# Fitting a helical minibinder to an ABC transporter domain

How does a small protein cover a surface where oily side chains sit right beside charged ones? Burying a hydrophobic patch releases water and generally helps, but burying the charge next door is costly unless it finds a partner. That is our problem on this target, an ABC transporter domain-containing protein from Lactobacillaceae.

Here is the target: MTQQLVIDHVSKVFGGLKAVADVTMTIEQGTLIALIGPNGAGKTTLFNMLTGESGPSSGTITLYTADGPVDITKKKAYQVAKLGVARTFQNIRLFDAMTVKENVLVARTHLYRESFIGTMLRLPQFYQQEAAVATAADELLDFFELADVADEPTASLPYGTQRRVEIVRAVATKPQLLFLDEPAAGMNPEETADLGRLITRIREHFGITVVLIEHDMSLVMKLAESIYVLDHGAMIASGTPNEIQTNAQVISAYLGGENHA

And here is the 87-residue binder we start from: DRPPKEVVDEATLDALRAGLDAFDKAQVDYAESGGSTNASVVWKLAARDLRKLVEKVLRVAEREGRSSFPTIKALRRLAEYLKEVEQ

The predicted pose of the binder on its target:
């Protein structure tokens, strides 16, 4: 098993309140991991730190790339994205008046590098690379079953289709690690099942490591290879879906968060 | 009396990546605020800042005869989109 991301004693403090308290976890390459817990457990705060949207108050975060480990603890979101990390958000983030294909093509500008731009502006290698980029965008759209709406403005699409486009945009950056923040939110059971199949196809076809925040336990039980559980900012359990399903501390955390007297 | 030749170097690409992230964040913040005046101003400023970076890439691409390529066309469409946000 090869490591993808190592979180070592990470905490986040807001005005003396520990939103995330001393979390240590390891994410293995090519696996699908779920992060679960009651509302207010610190899940989004943790995601934000792992993707560079915010920095931890203490601890370290190490991303393992093809070129070796990189300390990303103090890096900004765009720097983390440049290293092969992509994420979606609970709210859909698309250029809503632009077409599906245009959104995908803009995302691929994350792959441009200084030497590529020099080639782009001068010689035949640019023509080959542009043709490959356009072909890859078409192939991604076909993979996501979006080819027939490639030229439609994203705002004109049904909600579930807009979610697929957002995931395509994230995958278009060729990430090694993909964070999905409640991607099934607002979906009916059939749409949720379809999304689960798509996430599995993405992970297997592209060899991407996937980290998922979800509250729908049926989706988590079907998709996740391992689950990490947060409660009140602390990691209270980790294990396989079966182990988590019967964990007394996990059950207690959800009962305390929902309703009891 | 020729102005300095613009280039698209790694610093420009990093700025573009940061501008995309800042715009995405500002857009979500605007939506979550229910359209508040403060969030609208931040959103429009992020759009303007990103548009200027996109337009720099477009000027260099046009100078080098690359305006017809799919990624450059998409960036031109993005510049137009950002102008609409700024209004």

Every structure and binding outcome here is a prediction, untested by experiment.

The binder's helix 1 runs past target Y78, K82 and R93, while its helix 3 lies against target F95, M98 and L105. The loop leading into helix 3 meets target F126 and Y127. Each candidate makes two changes to the best design so far and is compared with it.

## The loop and the helical faces

We begin with V60W/F69K, and computed binding goes down. Binder F69 rests against target F126, Y127 and E130, whereas lysine keeps only the glutamate contact. Position 60 just grazes the target either way. Lost aromatic packing is a plausible cause, though binder R17 also loses a hydrogen bond to the target's H110 backbone.

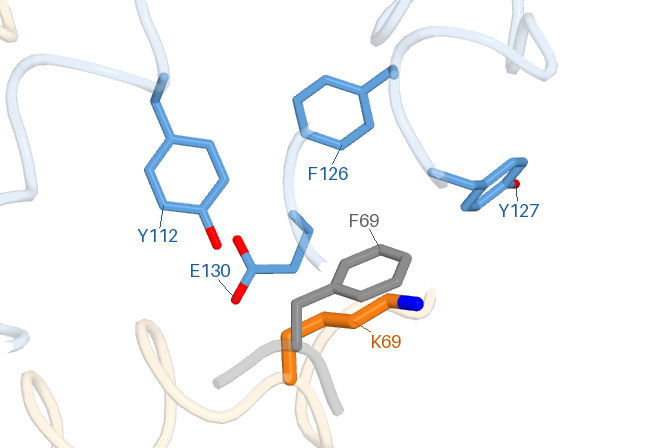
F69K near target F126, Y127 and E130, with the old side chain gray, the new one orange and target residues blue. Only one of the repeated predictions is pictured each time, with dashes for its possible hydrogen bonds; the description keeps to bonds found in a majority of the models.

Next, D14L/L78A is strongly disfavored by the calculation. Binder D14 forms a salt bridge with target K82, and binder L78 nestles among target F95, M98 and V106. The candidate cannot be placed reliably, so we can only infer that removing both a charge pair and hydrophobic bulk costs too much.

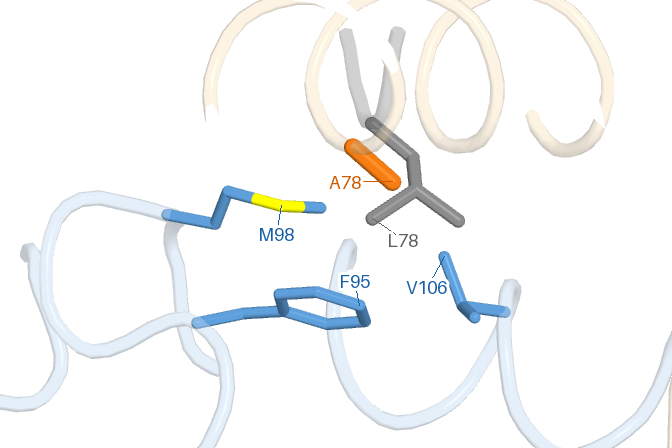
L78A with target F95, M98 and V106.

With E10K/T71Q, computed binding drops sharply, and no dependable arrangement emerges. Binder E10 pairs with target K82, which a lysine would probably repel. Binder T71 hydrogen-bonds to target Y112 and E130, a geometry the longer glutamine may not reproduce.

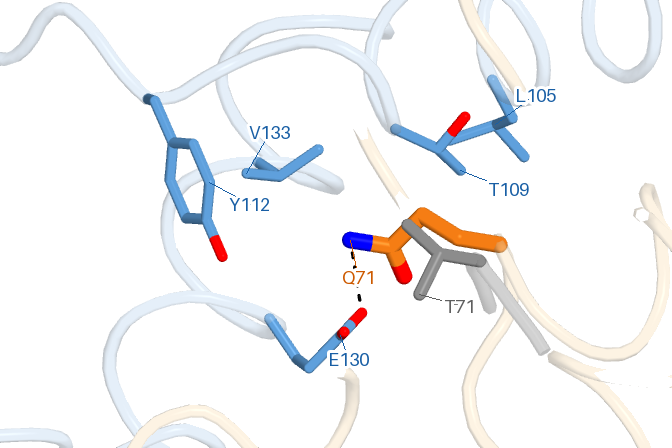
T71Q among target L105, T109, Y112 and E130.

V60N/Y81W is computed to be highly unfavorable. Binder Y81 lies on target F95, A97 and M98 and hydrogen-bonds to target D96. Tryptophan is larger and lacks the hydroxyl, while asparagine at 60 might unsettle helix 2. Without a trustworthy model of the complex, both remain guesses.

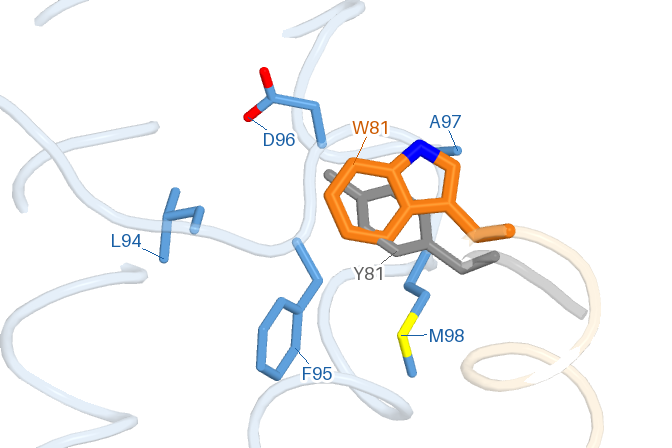
Y81W beside target F95, D96, A97 and M98.

For A18G/A74E, computed binding falls steeply, leaving the binder's placement uncertain. The two alanines touch target Y78 and L105, respectively. Glycine removes a methyl group and tends to loosen helices, and glutamate at 74 would bring negative charge near target E102.

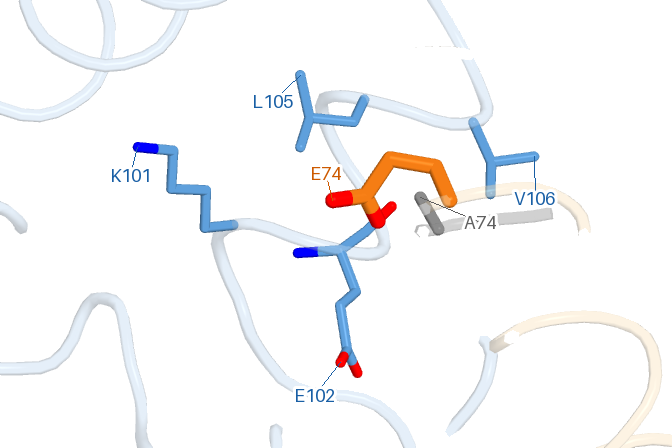
A74E laid onto the earlier design's pose, near target E102, L105 and V106.

The calculation also disfavors E64D/F69I. Isoleucine keeps the phenylalanine's three partners, but the shorter aspartate only brushes target L121, and binder R66 loses that leucine too. Looser packing at this edge may be responsible.

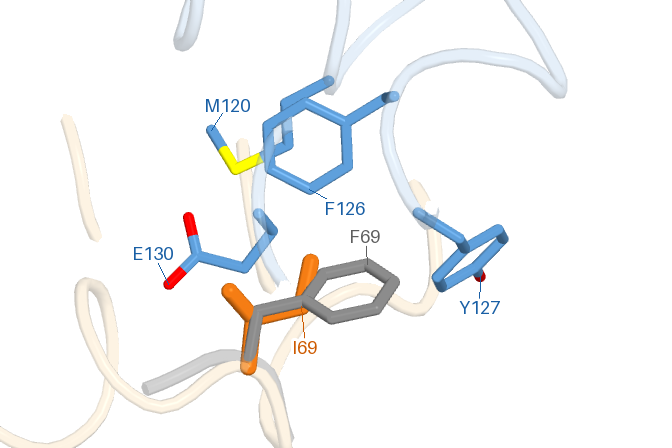
F69I facing target F126, Y127 and E130.

## Charged patches along helices 1 and 3

E32D/V60A sends computed binding down. Aspartate preserves the hydrogen bond to target N91, and position 60 stays marginal, so the local contacts explain little. Farther away, binder D24 loses its salt bridge to target R169, and binder D14 slips off target Y78.

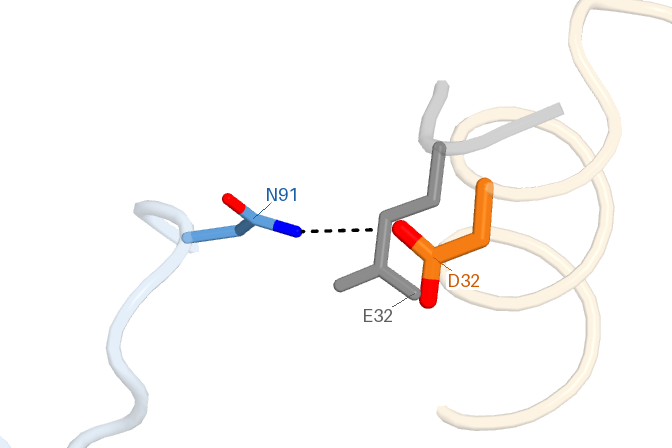
E32D next to target N91.

Now take E10D/R77E, which the calculation heavily disfavors. Binder R77 hydrogen-bonds to the target's A97 backbone and leans on target M98 and E102. Glutamate cannot donate that bond and would face another acid, while aspartate at 10 has less reach toward target K82. We have no reliable structure to test either idea.

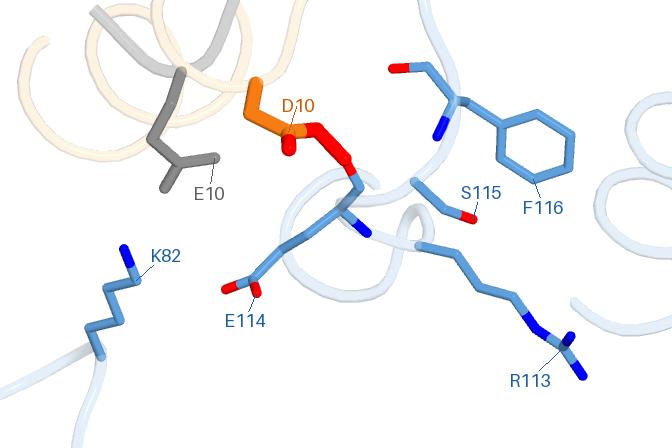
E10D with target K82, R113 and E114.

E10K/A74R is computed to be very unfavorable, again without a settled placement. The charge reversal opposite target K82 returns, this time with a long arginine where a methyl group met target L105. Repulsion, crowding or both could be at work. The starting design remains the best design so far.

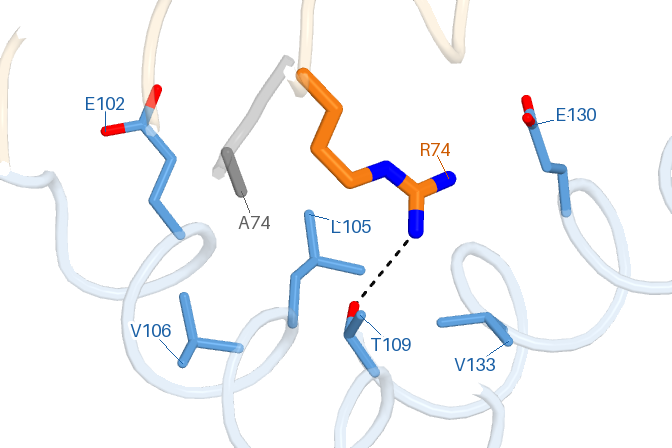
A74R amid target E102, L105, V106 and T109.

With D24L/A74N, computed binding goes up. Position 24 gives up its salt bridge to target R169, but leucine extends the packing from target R93 to L94 and F95. Asparagine at 74 keeps target L105 and adds a hydrogen bond to the target's E102 backbone. The wider hydrophobic coverage may outweigh the lost charge pair, though this comparison cannot divide the credit. We carry both changes forward.

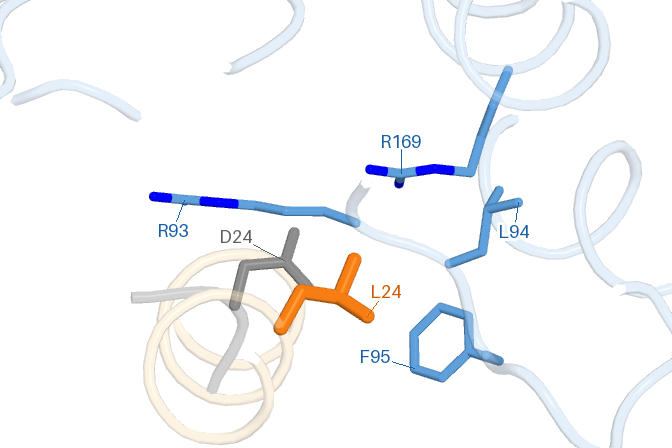
D24L beside target R93, L94, F95 and R169.

## The rims and the face of helix 3

A31K/R66L is favored by the calculation. Alanine at 31 has no lasting partner, whereas lysine reaches target D96 to form a salt bridge. In the loop, arginine's contact with target F126 gives way to leucine's light touch on target F116. The new charge pair is an appealing explanation, even though binder Y81 loses its hydrogen bond to the same aspartate. Both changes join the best design so far.

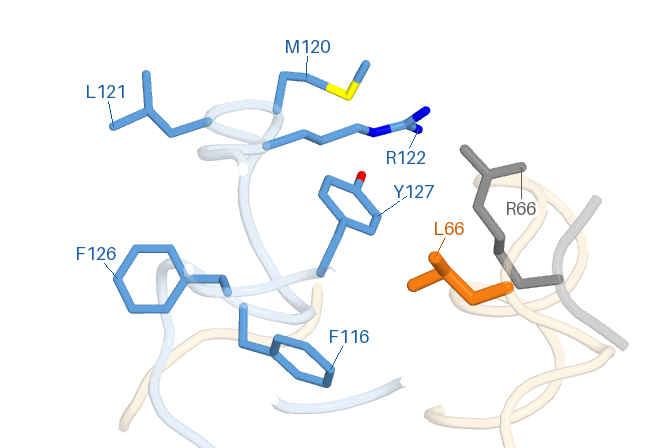
R66L near target F116, L121, F126 and Y127.

F69S/N74E takes computed binding down a long way. Serine keeps target E130 but loses target Y127. Glutamate at 74 forfeits the backbone hydrogen bond and puts its charge close to target E102. Repulsion there would fit the earlier A74E candidate, although each comes with a second change.

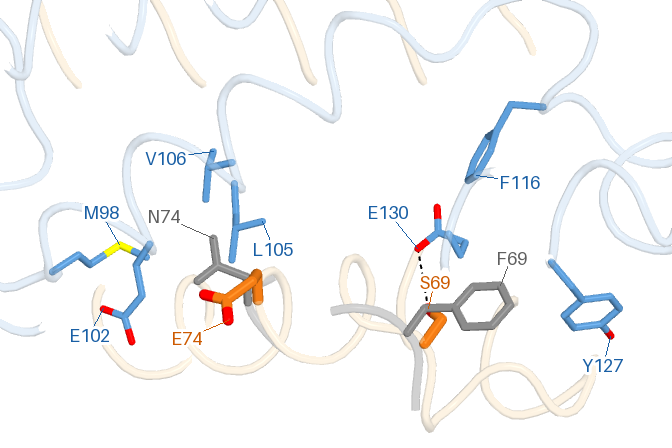
N74E and F69S with target E102, L105, Y127 and E130.

N74A/L82A is computed to be favorable, and becomes the best design so far. The restored alanine still touches target E102 and L105, so asparagine's hydrogen bond appears dispensable. Position 82 has no persistent target contact before or after. Elsewhere, binder Q27 gains a hydrogen bond to the target's D96 backbone and binder P70 meets target L105, while binder E32 and T71 lose contacts. The helices may simply settle differently.

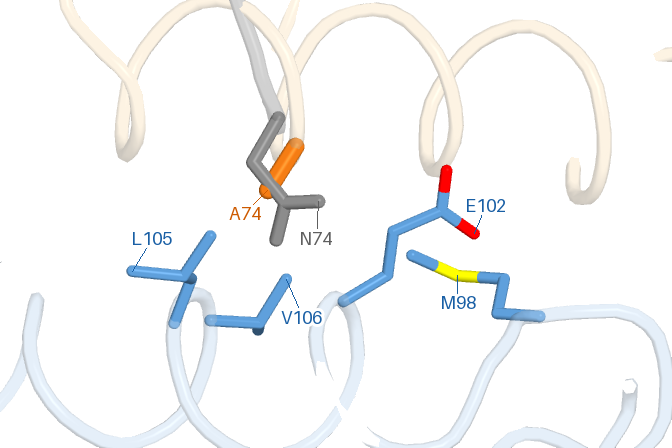
N74A facing target M98, E102, L105 and V106.

E64Q/L78I is strongly disfavored by the calculation. Glutamine only skims the target, while isoleucine retains target F95 and M98 and adds V106. These contacts do not explain so large a drop. One possibility is that isoleucine, which branches close to the backbone, sits poorly in helix 3.

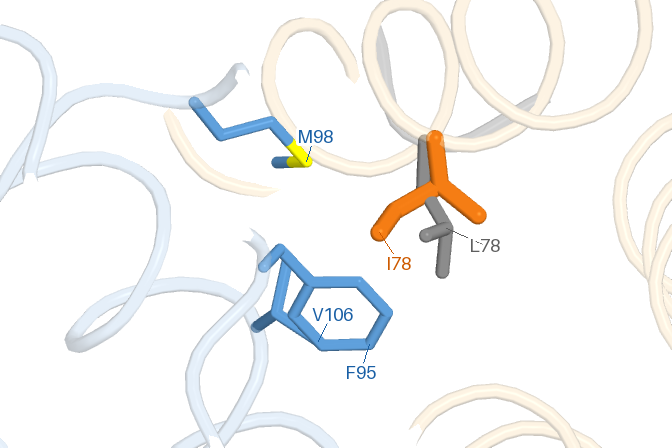
L78I against target F95, M98 and V106.

## The end of helix 2 and the flanking helices

For E64D/L66F, computed binding is essentially unchanged. In the best design so far, binder L66 now rests on target F126, and binder E64 grazes target R122. Neither replacement holds a steady contact, suggesting that these side chains contribute little here. We keep neither change.

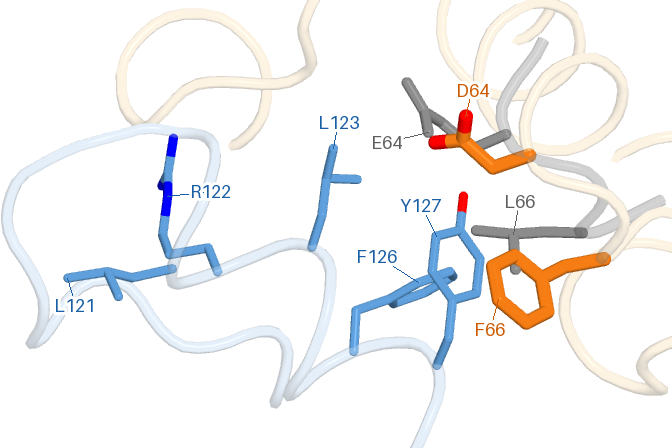
L66F and E64D near target L121, R122 and F126.

E64A/F69M also leaves computed binding about level and is not carried forward. Alanine picks up target L121, while methionine keeps target Y127 and E130 but loses F126. A flexible hydrophobic chain may partly stand in for the ring, or the two changes may offset each other.

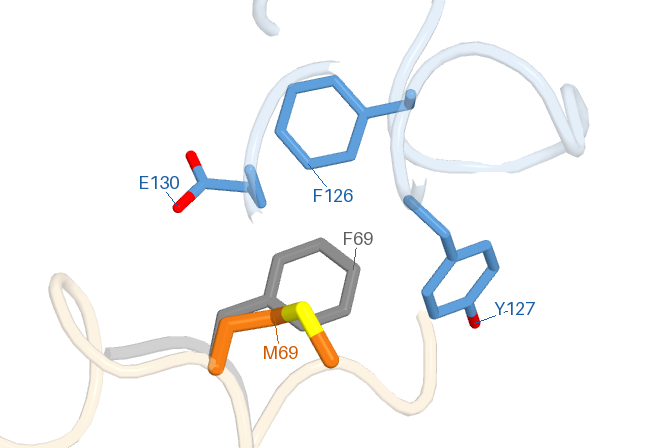
F69M beside target F126, Y127 and E130.

L13V/A74I is computed to be unfavorable. Binder L13 lies against target Y112 and R113, but the shorter valine merely brushes target E114. Isoleucine at 74 adds target M98 and V106 to its contacts. Either that fails to repay the loss on helix 1, or perhaps the extra bulk itself displaces helix 3.

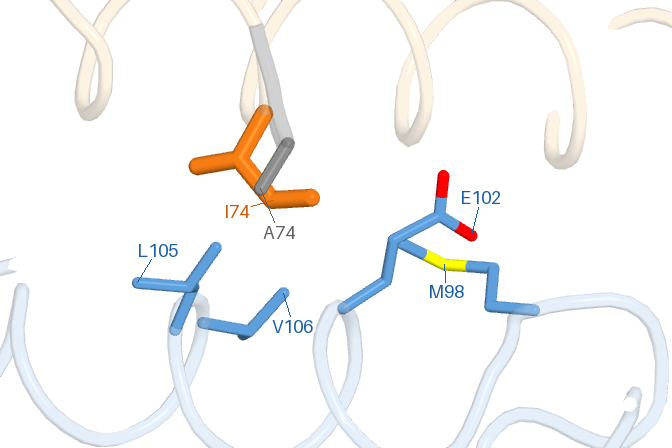
A74I among target M98, E102, L105 and V106.

## The interface as a whole

The best design overall comes from the N74A/L82A candidate. With position 74 back to alanine, it differs from the start by D24L/A31K/R66L/L82A. Its computed binding is far better than the starting design's, and its interface is predicted with confidence.

Its sequence is: DRPPKEVVDEATLDALRAGLDAFLKAQVDYKESGGSTNASVVWKLAARDLRKLVEKVLRVAEREGLSSFPTIKALRRLAEYAKEVEQ

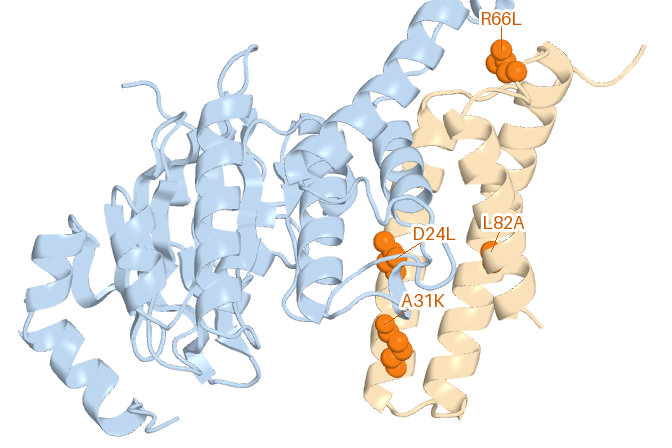
The final complex, with the target pale blue, the binder pale orange and side chains that differ from the start as orange spheres.

So what does this target want? The predictions favor hydrophobic cover around target F95 and M98, supplied by binder L20, F23, L24, L78 and Y81. They favor complementary charges around that patch, with binder E10 and D14 facing target K82, and binder K31 facing target D96. Binder R17, Q27 and R77 offer hydrogen bonds to the target's backbone, and binder T71 bonds to target E130. Elsewhere on the binder, the preference is for leucine at 13, a small neutral residue at 74, and phenylalanine or perhaps methionine at 69.

Because the changes come in pairs, the warnings are tentative. On the binder, the predictions argue against reversing the charge at 10 or 77, adding charge or bulk at 74, making 69 polar, and replacing L78, even with its isomer.